Q: The target is the bacterial mRNA interferase MazF2.

Target sequence: MTSKSFLIIQANEFNRSKINTVIVAVITSNLALASAPGNVHLGSRSSGLPKESVVNISQLITIDRRFLTERIRPIEPQKMKEVEAGIRLVLAL

Starting minibinder sequence: MILKEIEEEDELLRAIGYVYKKNGRYKANISFYKKGSSEELFPVTVISESLEEAIRRAREDIKKQFRRYRENPKFPKNYPDIIIID

Co-folded model of the target and the binder:
């Protein structure tokens, strides 16, 4: 009943394999998290989601591939650059 | 029930979209195709509180995606999807 939003961060080559899982970043409408280092704000028009939201780089989780039921859109290129930078920051890479 | 059908194309892509009401909100599901292909290249979904806004945003998004692909044919490769899990 309650929808949850995620950004797929796993490389496409792994997504096409026989691996049953996929790594995603949680997307939350808790806008207070936008100020956390590495997190990325998404406007509703950019993301296609009903509300503005935040990609929470600190919440990377593994989910079953079968949960990938509704694709909204590819992330905007500039936002992906921000996500990549945030991942490097959080993971000390 | 489909409330609106949208079909547009430019030099490189064709977009086919359907707008319907689900869970008290309006969704526009748009599939993009390379000319001559029957395989979806990527989707765009718009969710809005009103039908008119969903249609307007869908048409704006179609134009944006046409431009983005024209300027960067590697799109959407390496640009992962935003998804919803119900």
């Amino acid at each position: 009943m309650t929808s949850k939003s995620f950004l797929i961060i796993q490389a496409n080559e792994f997504n096409r394999s026989k691996i049953n899982t996929v790594i995603v970043a949680v997307i939350t409408s808790n806008l207070a998290l936008a100020s956390a280092p590495g997190n990325v704000h998404l406007g509703s028009r950019s993301s296609g989601l009903p509300k503005e939201s935040v990609v929470n780089i600190s919440q990377l989780i593994t989910i079953d591939r079968r949960f990938l039921t509704e694709r909204i859109r590819p992330i905007e290129p500039q936002k992906m650059k921000e996500v990549e930078a945030g991942i490097r920051l959080v993971l000390a890479l | 029930m489909i409330l609106k059908e949208i079909e547009e194309e430019d030099e490189l892509l064709r977009a086919i979209g359907y707008v319907y009401k689900k869970n008290g909100r309006y969704k526009a599901n748009i599939s993009f195709y390379k000319k001559g292909s029957s395989e979806e290249l990527f989707p765009v979904t718009v969710i809005s509180e009103s039908l008119e806004e969903a249609i307007r945003r869908a048409r704006e998004d179609i134009k944006k995606q046409f431009r983005r692909y024209r300027e960067n044919p590697k799109f959407p490769k390496n640009y992962p999807d935003i998804i919803i899990i119900d």

All structures and binding outcomes here are computed predictions, not measurements.

Does changing the binder's Ile84 to Val improve binding over the starting sequence?

A: No, predicted binding is on a par. The change trims a methyl group from the fifth strand, but neither version settles into a reliable position on the target, so there are no contacts to compare. The start remains the parent sequence.

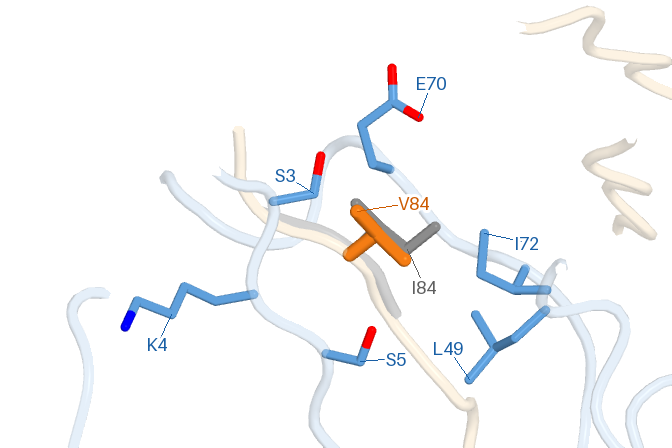
Ile84 to Val near target Ser5, Glu70 and Ile72, with the old side chain gray, the new one orange and target residues blue. In every panel, a dashed line is a polar contact in that particular model; the discussion ignores those that don't recur across predictions.

Q: Are Ile47 to Arg and Lys64 to Arg likely to make the binder stickier?

A: No, binding is likely unchanged. One adds a positive charge to the fourth strand and the other keeps one on the helix. The binder's placement stays uncertain, and neither is kept.

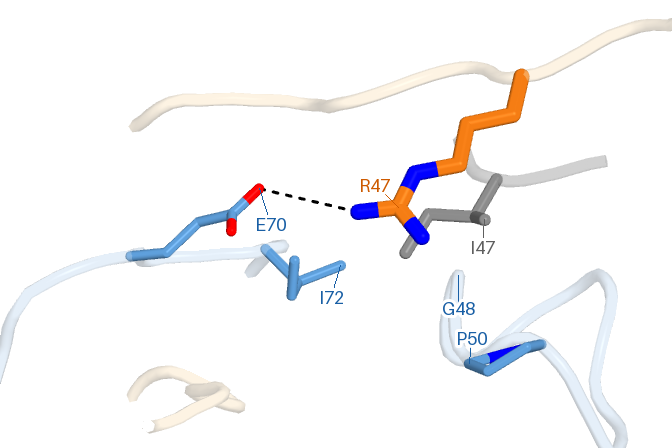
Ile47 to Arg near target Gly48, Pro50 and Glu70.

Q: What would you anticipate from Ile47 to Val with Ile82 to Met?

A: A predicted decline. Both strand positions stay hydrophobic, but with no dependable docking before or after, contacts cannot explain the drop. The parent sequence stands.

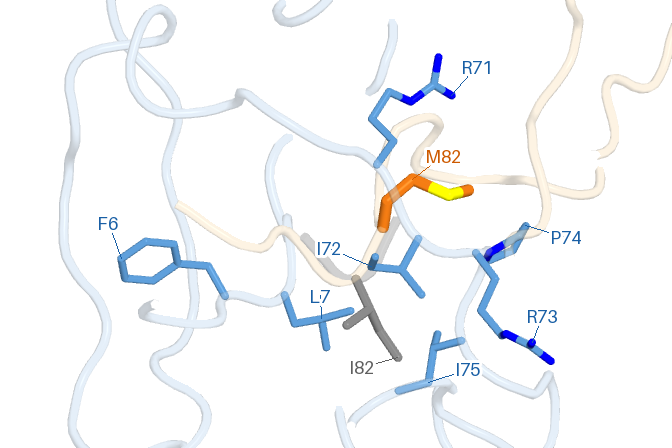
Ile82 to Met near target Phe6, Ile72 and Ile75.

Q: Does Tyr79 to Asn bind better than the parent sequence?

A: Yes, predicted binding improves, and a well-defined complex appears. In its binder loop, Asn79 hydrogen-bonds to the backbone of target Ile75 and rests against Ile75 and Pro77. A short amide may reach that backbone where a bulky ring fits poorly. This variant becomes the parent sequence.

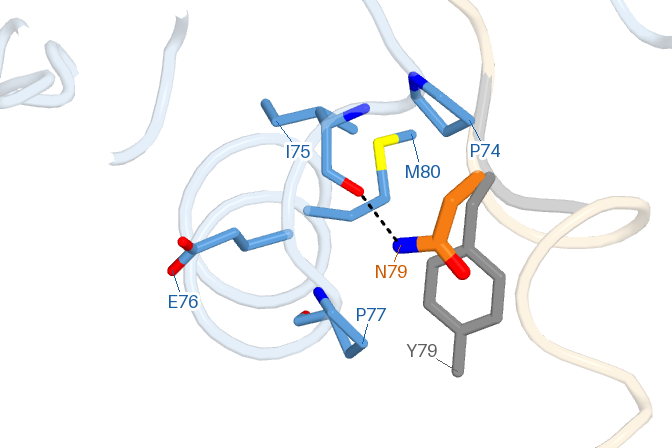
Tyr79 to Asn near target Ile75, Pro77 and Met80.

Q: Is Ile83 to Val likely to make it stickier?

A: No, likely less sticky. Either residue, in the binder's fifth strand, pairs backbones with target Phe6 and packs against Phe6, Ile8 and Arg71. Elsewhere the binder gains contacts with target Gly48 and Pro50, while its Arg57 leaves target Arg45. These shifts do not clearly explain the decline, and Ile83 stays.

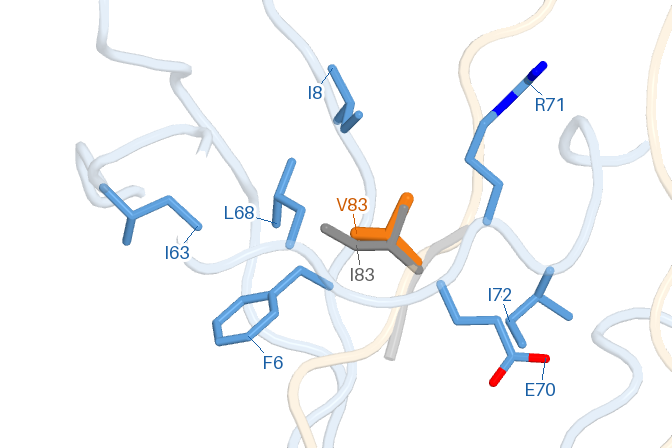
Ile83 to Val near target Phe6, Ile8 and Arg71.

Q: What would you expect from Asp81 to Glu with Ile82 to Val?

A: A decline in predicted binding, and the defined docking is lost. In the parent sequence, Asp81 pairs backbones with target Ile8 and forms a salt bridge with Arg71. Ile82 bonds to the backbone of target Ile72 and Arg73 and nestles among Ser47, Leu49, Ile72 and Ile75. A longer acid could misplace the charge, or a smaller hydrophobe could leave a gap. Both changes are dropped.

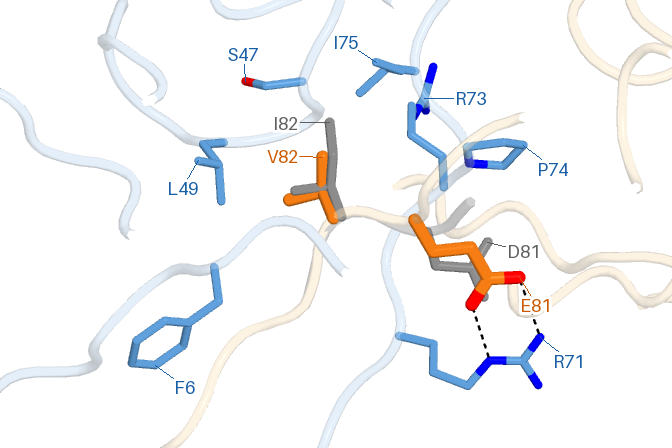
Asp81 to Glu and Ile82 to Val near target Leu49, Arg71 and Ile75.

Q: Do Phe75 to Met and Lys77 to Arg improve binding?

A: No, predicted binding declines, and the binder's position again becomes uncertain. In the parent sequence's loop, Phe75 lies against target Pro74 and Pro77, while Lys77 bonds through its backbone to target Asn12. Aromatic rings stack well on prolines, so losing the ring is a plausible cause, though the changes are not separated. Neither is kept.

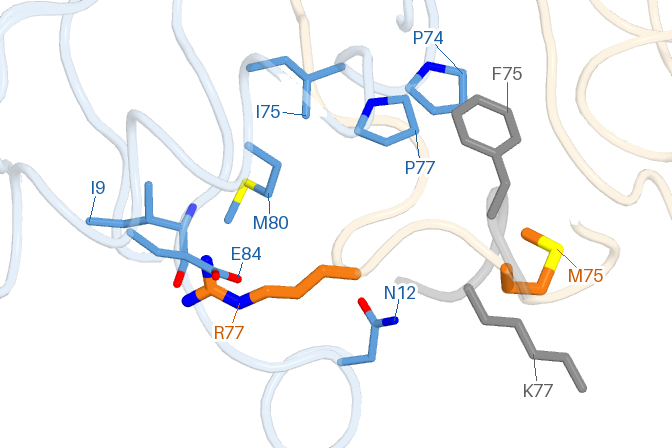
Phe75 to Met and Lys77 to Arg, laid onto the earlier design's pose, near target Asn12, Pro74 and Pro77.

Q: Are Arg56 to Glu and Arg68 to Tyr, both on the helix, likely to make it stickier?

A: Yes, likely stickier. Arg56 sits near a like charge, target Arg45, whereas Glu56 forms a salt bridge with it. Tyr68 replaces a salt bridge to target Glu76 with a hydrogen bond and still packs against Glu76 and Pro77. Turning repulsion into attraction is an appealing explanation, but either change could contribute. Both enter the parent sequence.

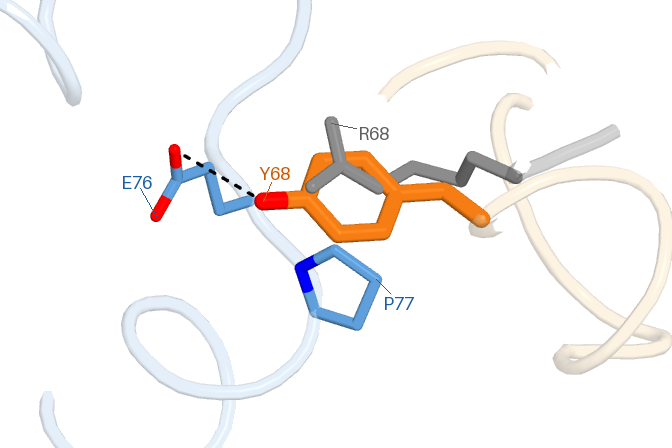
Arg68 to Tyr near target Glu76 and Pro77.

Q: What would you anticipate from Asp81 to Thr with Ile83 to Val?

A: A predicted decline. Both keep their backbone pairing, and Val83 touches the same target residues as isoleucine. Neutral Thr81 leans on target Arg71 but cannot form aspartate's salt bridge, and binder Glu53 also loses its bridge to target Arg45. Weaker charge pairing may be the cost, although Val83 could share the blame. The parent sequence stands.

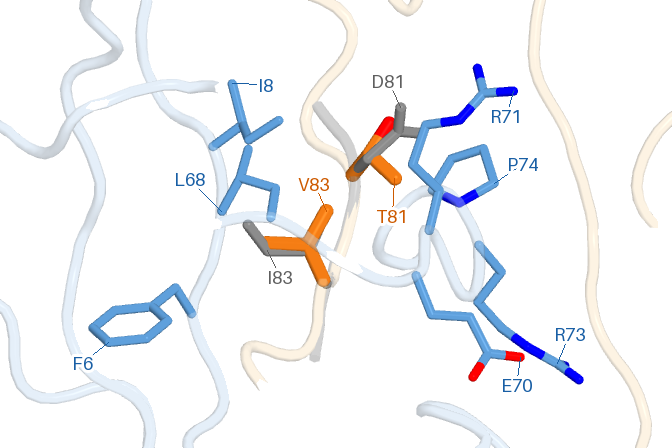
Asp81 to Thr and Ile83 to Val near target Phe6, Ile8 and Arg71.

Q: Does Pro80 to Tyr with Asp81 to Pro improve binding?

A: No, predicted binding declines. At the end of the binder loop, Pro80 tucks against target Leu7, Ile8, Ile75 and Met80. Tyrosine gives up the Leu7 and Ile75 packing and picks up Ile9. Pro81 forfeits the salt bridge to target Arg71, and binder Glu60 and Tyr68 lose polar contacts too. Poorer fit and lost charge could both matter, and neither change is kept.

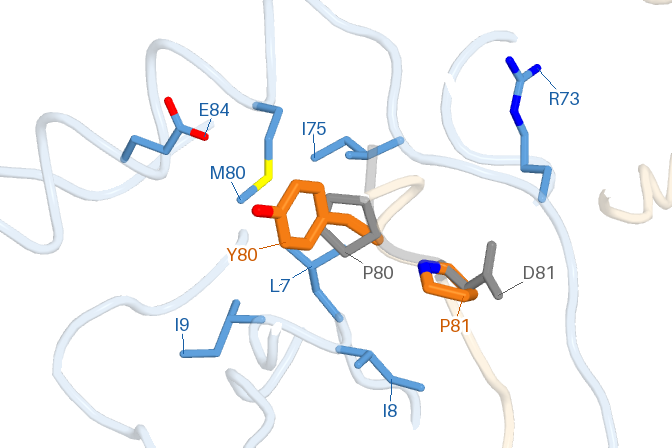
Pro80 to Tyr and Asp81 to Pro near target Leu7, Ile8, Ile9 and Ile75.

Q: Are Lys27 to Arg and Phe75 to Tyr likely to make it stickier?

A: Yes, likely stickier. Arg27, in the third strand, preserves lysine's salt bridge with target Glu70. Tyr75 keeps a ring against target Pro74 and Pro77 and adds a hydrogen bond to the Pro74 backbone. Binder Lys64 also gains a salt bridge with target Glu76. The new hydroxyl may help, but the gain belongs to the pair, and both join the parent sequence.

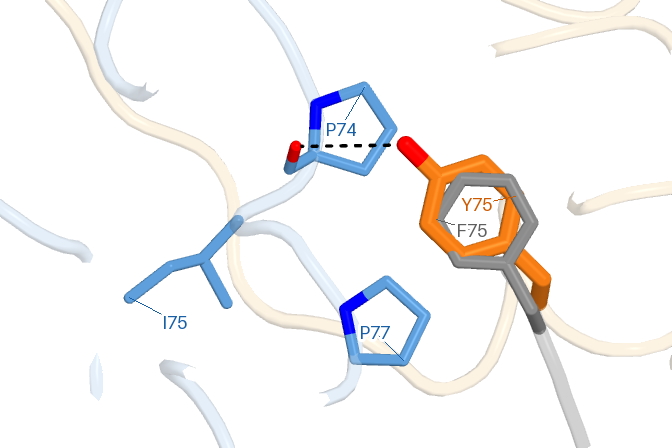
Phe75 to Tyr near target Pro74, Ile75 and Pro77.

Q: What would you expect from Val46 to Ala with Ala58 to Gly?

A: A predicted improvement. Position 46, in the fourth strand, only grazes target Gly48 and Arg73 either way, and helix position 58 makes no lasting contact. New contacts appear elsewhere: binder Ile82 with target Leu49, Ile85 with Leu68, and Asp86 with Thr69. Smaller side chains may let the fifth strand settle differently, but that is an inference. Both are carried forward.

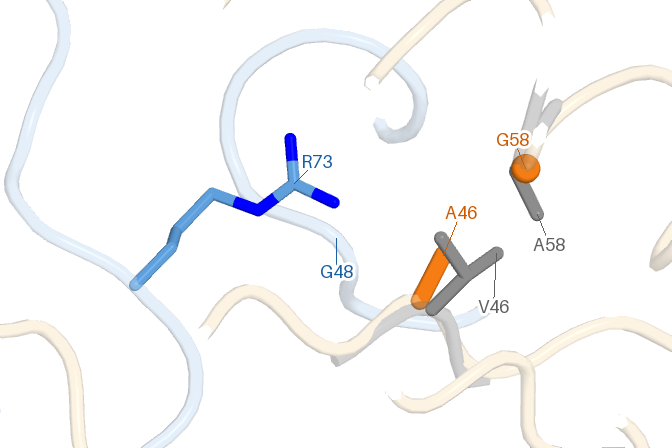
Val46 to Ala and Ala58 to Gly, shown with target Gly48 and Arg73.

Q: Does Ile85 to Val bind better than the parent sequence?

A: No, predicted binding is on a par. Near the end of the fifth strand, both residues pair backbones with target Lys4 and pack against Phe6, Phe67 and Leu68. This hydrophobic patch seems to accept either size, and Ile85 stays.

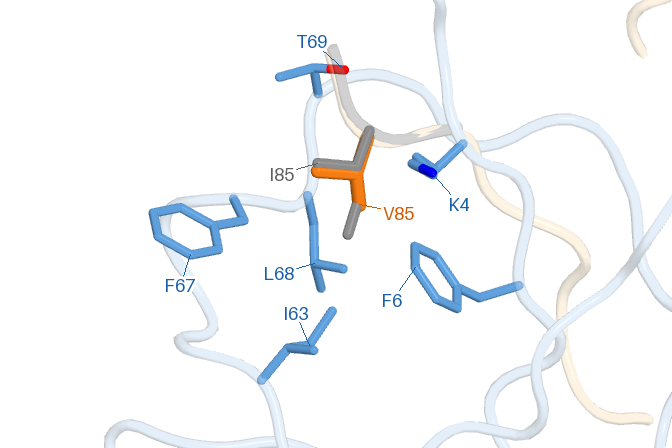
Ile85 to Val near target Lys4, Phe6, Phe67 and Leu68.

Q: Is Arg57 to Ala likely to make it stickier?

A: No, likely unchanged. From the helix, Arg57 hydrogen-bonds to the backbone of target Ser44 and Leu49, but lies against the similarly charged Arg45. Alanine still touches Arg45 while shedding both the bonds and the repulsion, which may roughly cancel. Arg57 is retained.

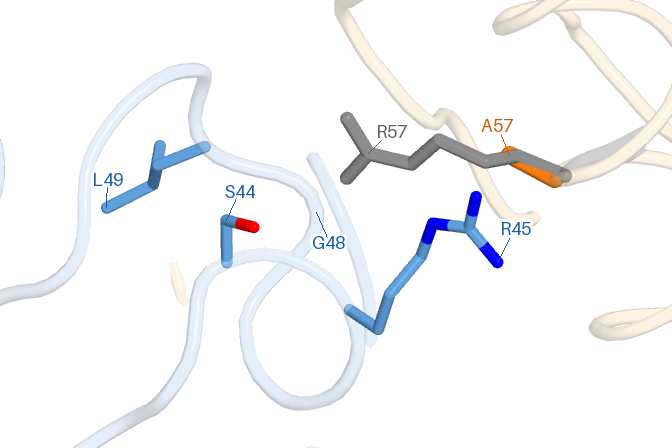
Arg57 to Ala near target Ser44, Arg45 and Leu49.

Q: What would you anticipate from Ile83 to Val in the present parent sequence?

A: A predicted improvement. Valine keeps the backbone pairing with target Phe6 and the packing against Phe6, Ile8 and Leu68. Its binder neighbor Ile84 moves off target Leu49 and onto Ser5 and Glu70. Since the same change fares worse in an earlier parent sequence, its effect appears to depend on how the surrounding strand sits. Val83 is adopted.

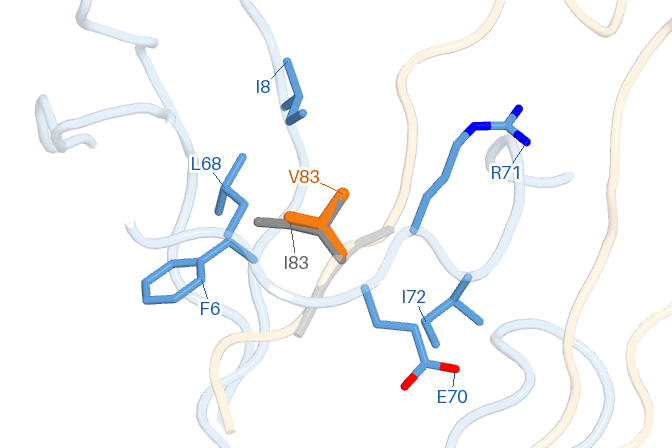
Ile83 to Val near target Phe6, Ile8 and Leu68.

Q: Do Arg57 to Leu and Tyr75 to Val improve binding?

A: No, predicted binding declines sharply. Leu57 loses the hydrogen bonds to target Ser44 and Leu49 and only brushes Arg45. Val75 has no lasting contact, giving up tyrosine's hydrogen bond and its packing on target Pro74 and Pro77. The binder's Lys22 salt bridge and Ile47 backbone bond also vanish. Since alanine is tolerated at 57, the missing ring is the likelier cause, though leucine is not tested alone. Both are dropped.

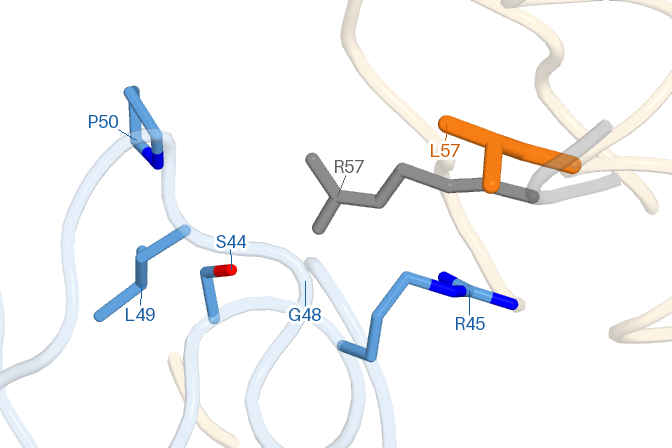
Arg57 to Leu near target Ser44, Arg45 and Leu49.

Q: Which design is best overall?

A: The parent sequence carrying Lys27 to Arg, Val46 to Ala, Arg56 to Glu, Ala58 to Gly, Arg68 to Tyr, Phe75 to Tyr, Tyr79 to Asn and Ile83 to Val. It is predicted to bind far better than the start, with a confidently modelled interface.

Final sequence: MILKEIEEEDELLRAIGYVYKKNGRYRANISFYKKGSSEELFPVTAISESLEEAIERGREDIKKQFRYYRENPKYPKNNPDIVIID

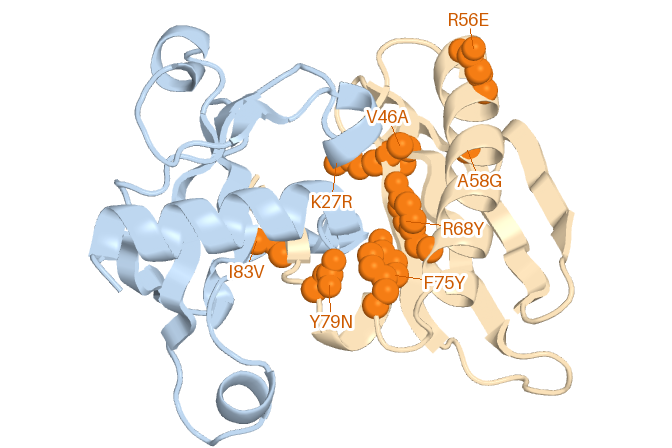
The whole final complex, with the target pale blue, the binder pale orange and side chains that differ from the start as orange spheres.

Q: What does this target want from a binder?

A: The predictions favor a strand, binder positions 81 to 85, that pairs backbones with target Lys4, Phe6 and Ile8 on one side and Thr69, Glu70, Ile72 and Arg73 on the other. It does best with aspartate at 81 facing target Arg71, followed by branched hydrophobes: isoleucine at 82 and 84, either isoleucine or valine at 85, and at 83 whichever of those two suits the surrounding sequence.

In the preceding binder loop, they favor an aromatic ring at 75 against the target's prolines, asparagine at 79 bonding to the target backbone, and a compact proline at 80. Around these, the best design matches charges: binder Glu56 and Glu60 meet target Arg45, Asp61 meets Arg73, Lys22 and Arg27 meet Glu70, and Lys64 meets Glu76, supported by Tyr68. Small residues at 46 and 58 are favored as a pair, while 57 tolerates alanine.

The predictions argue against tyrosine at 79. They also suggest avoiding a positive charge at 56, loss of the ring at 75, bulk at 80, a smaller residue at 82 and replacement of Asp81, although each of those lessons comes from paired changes.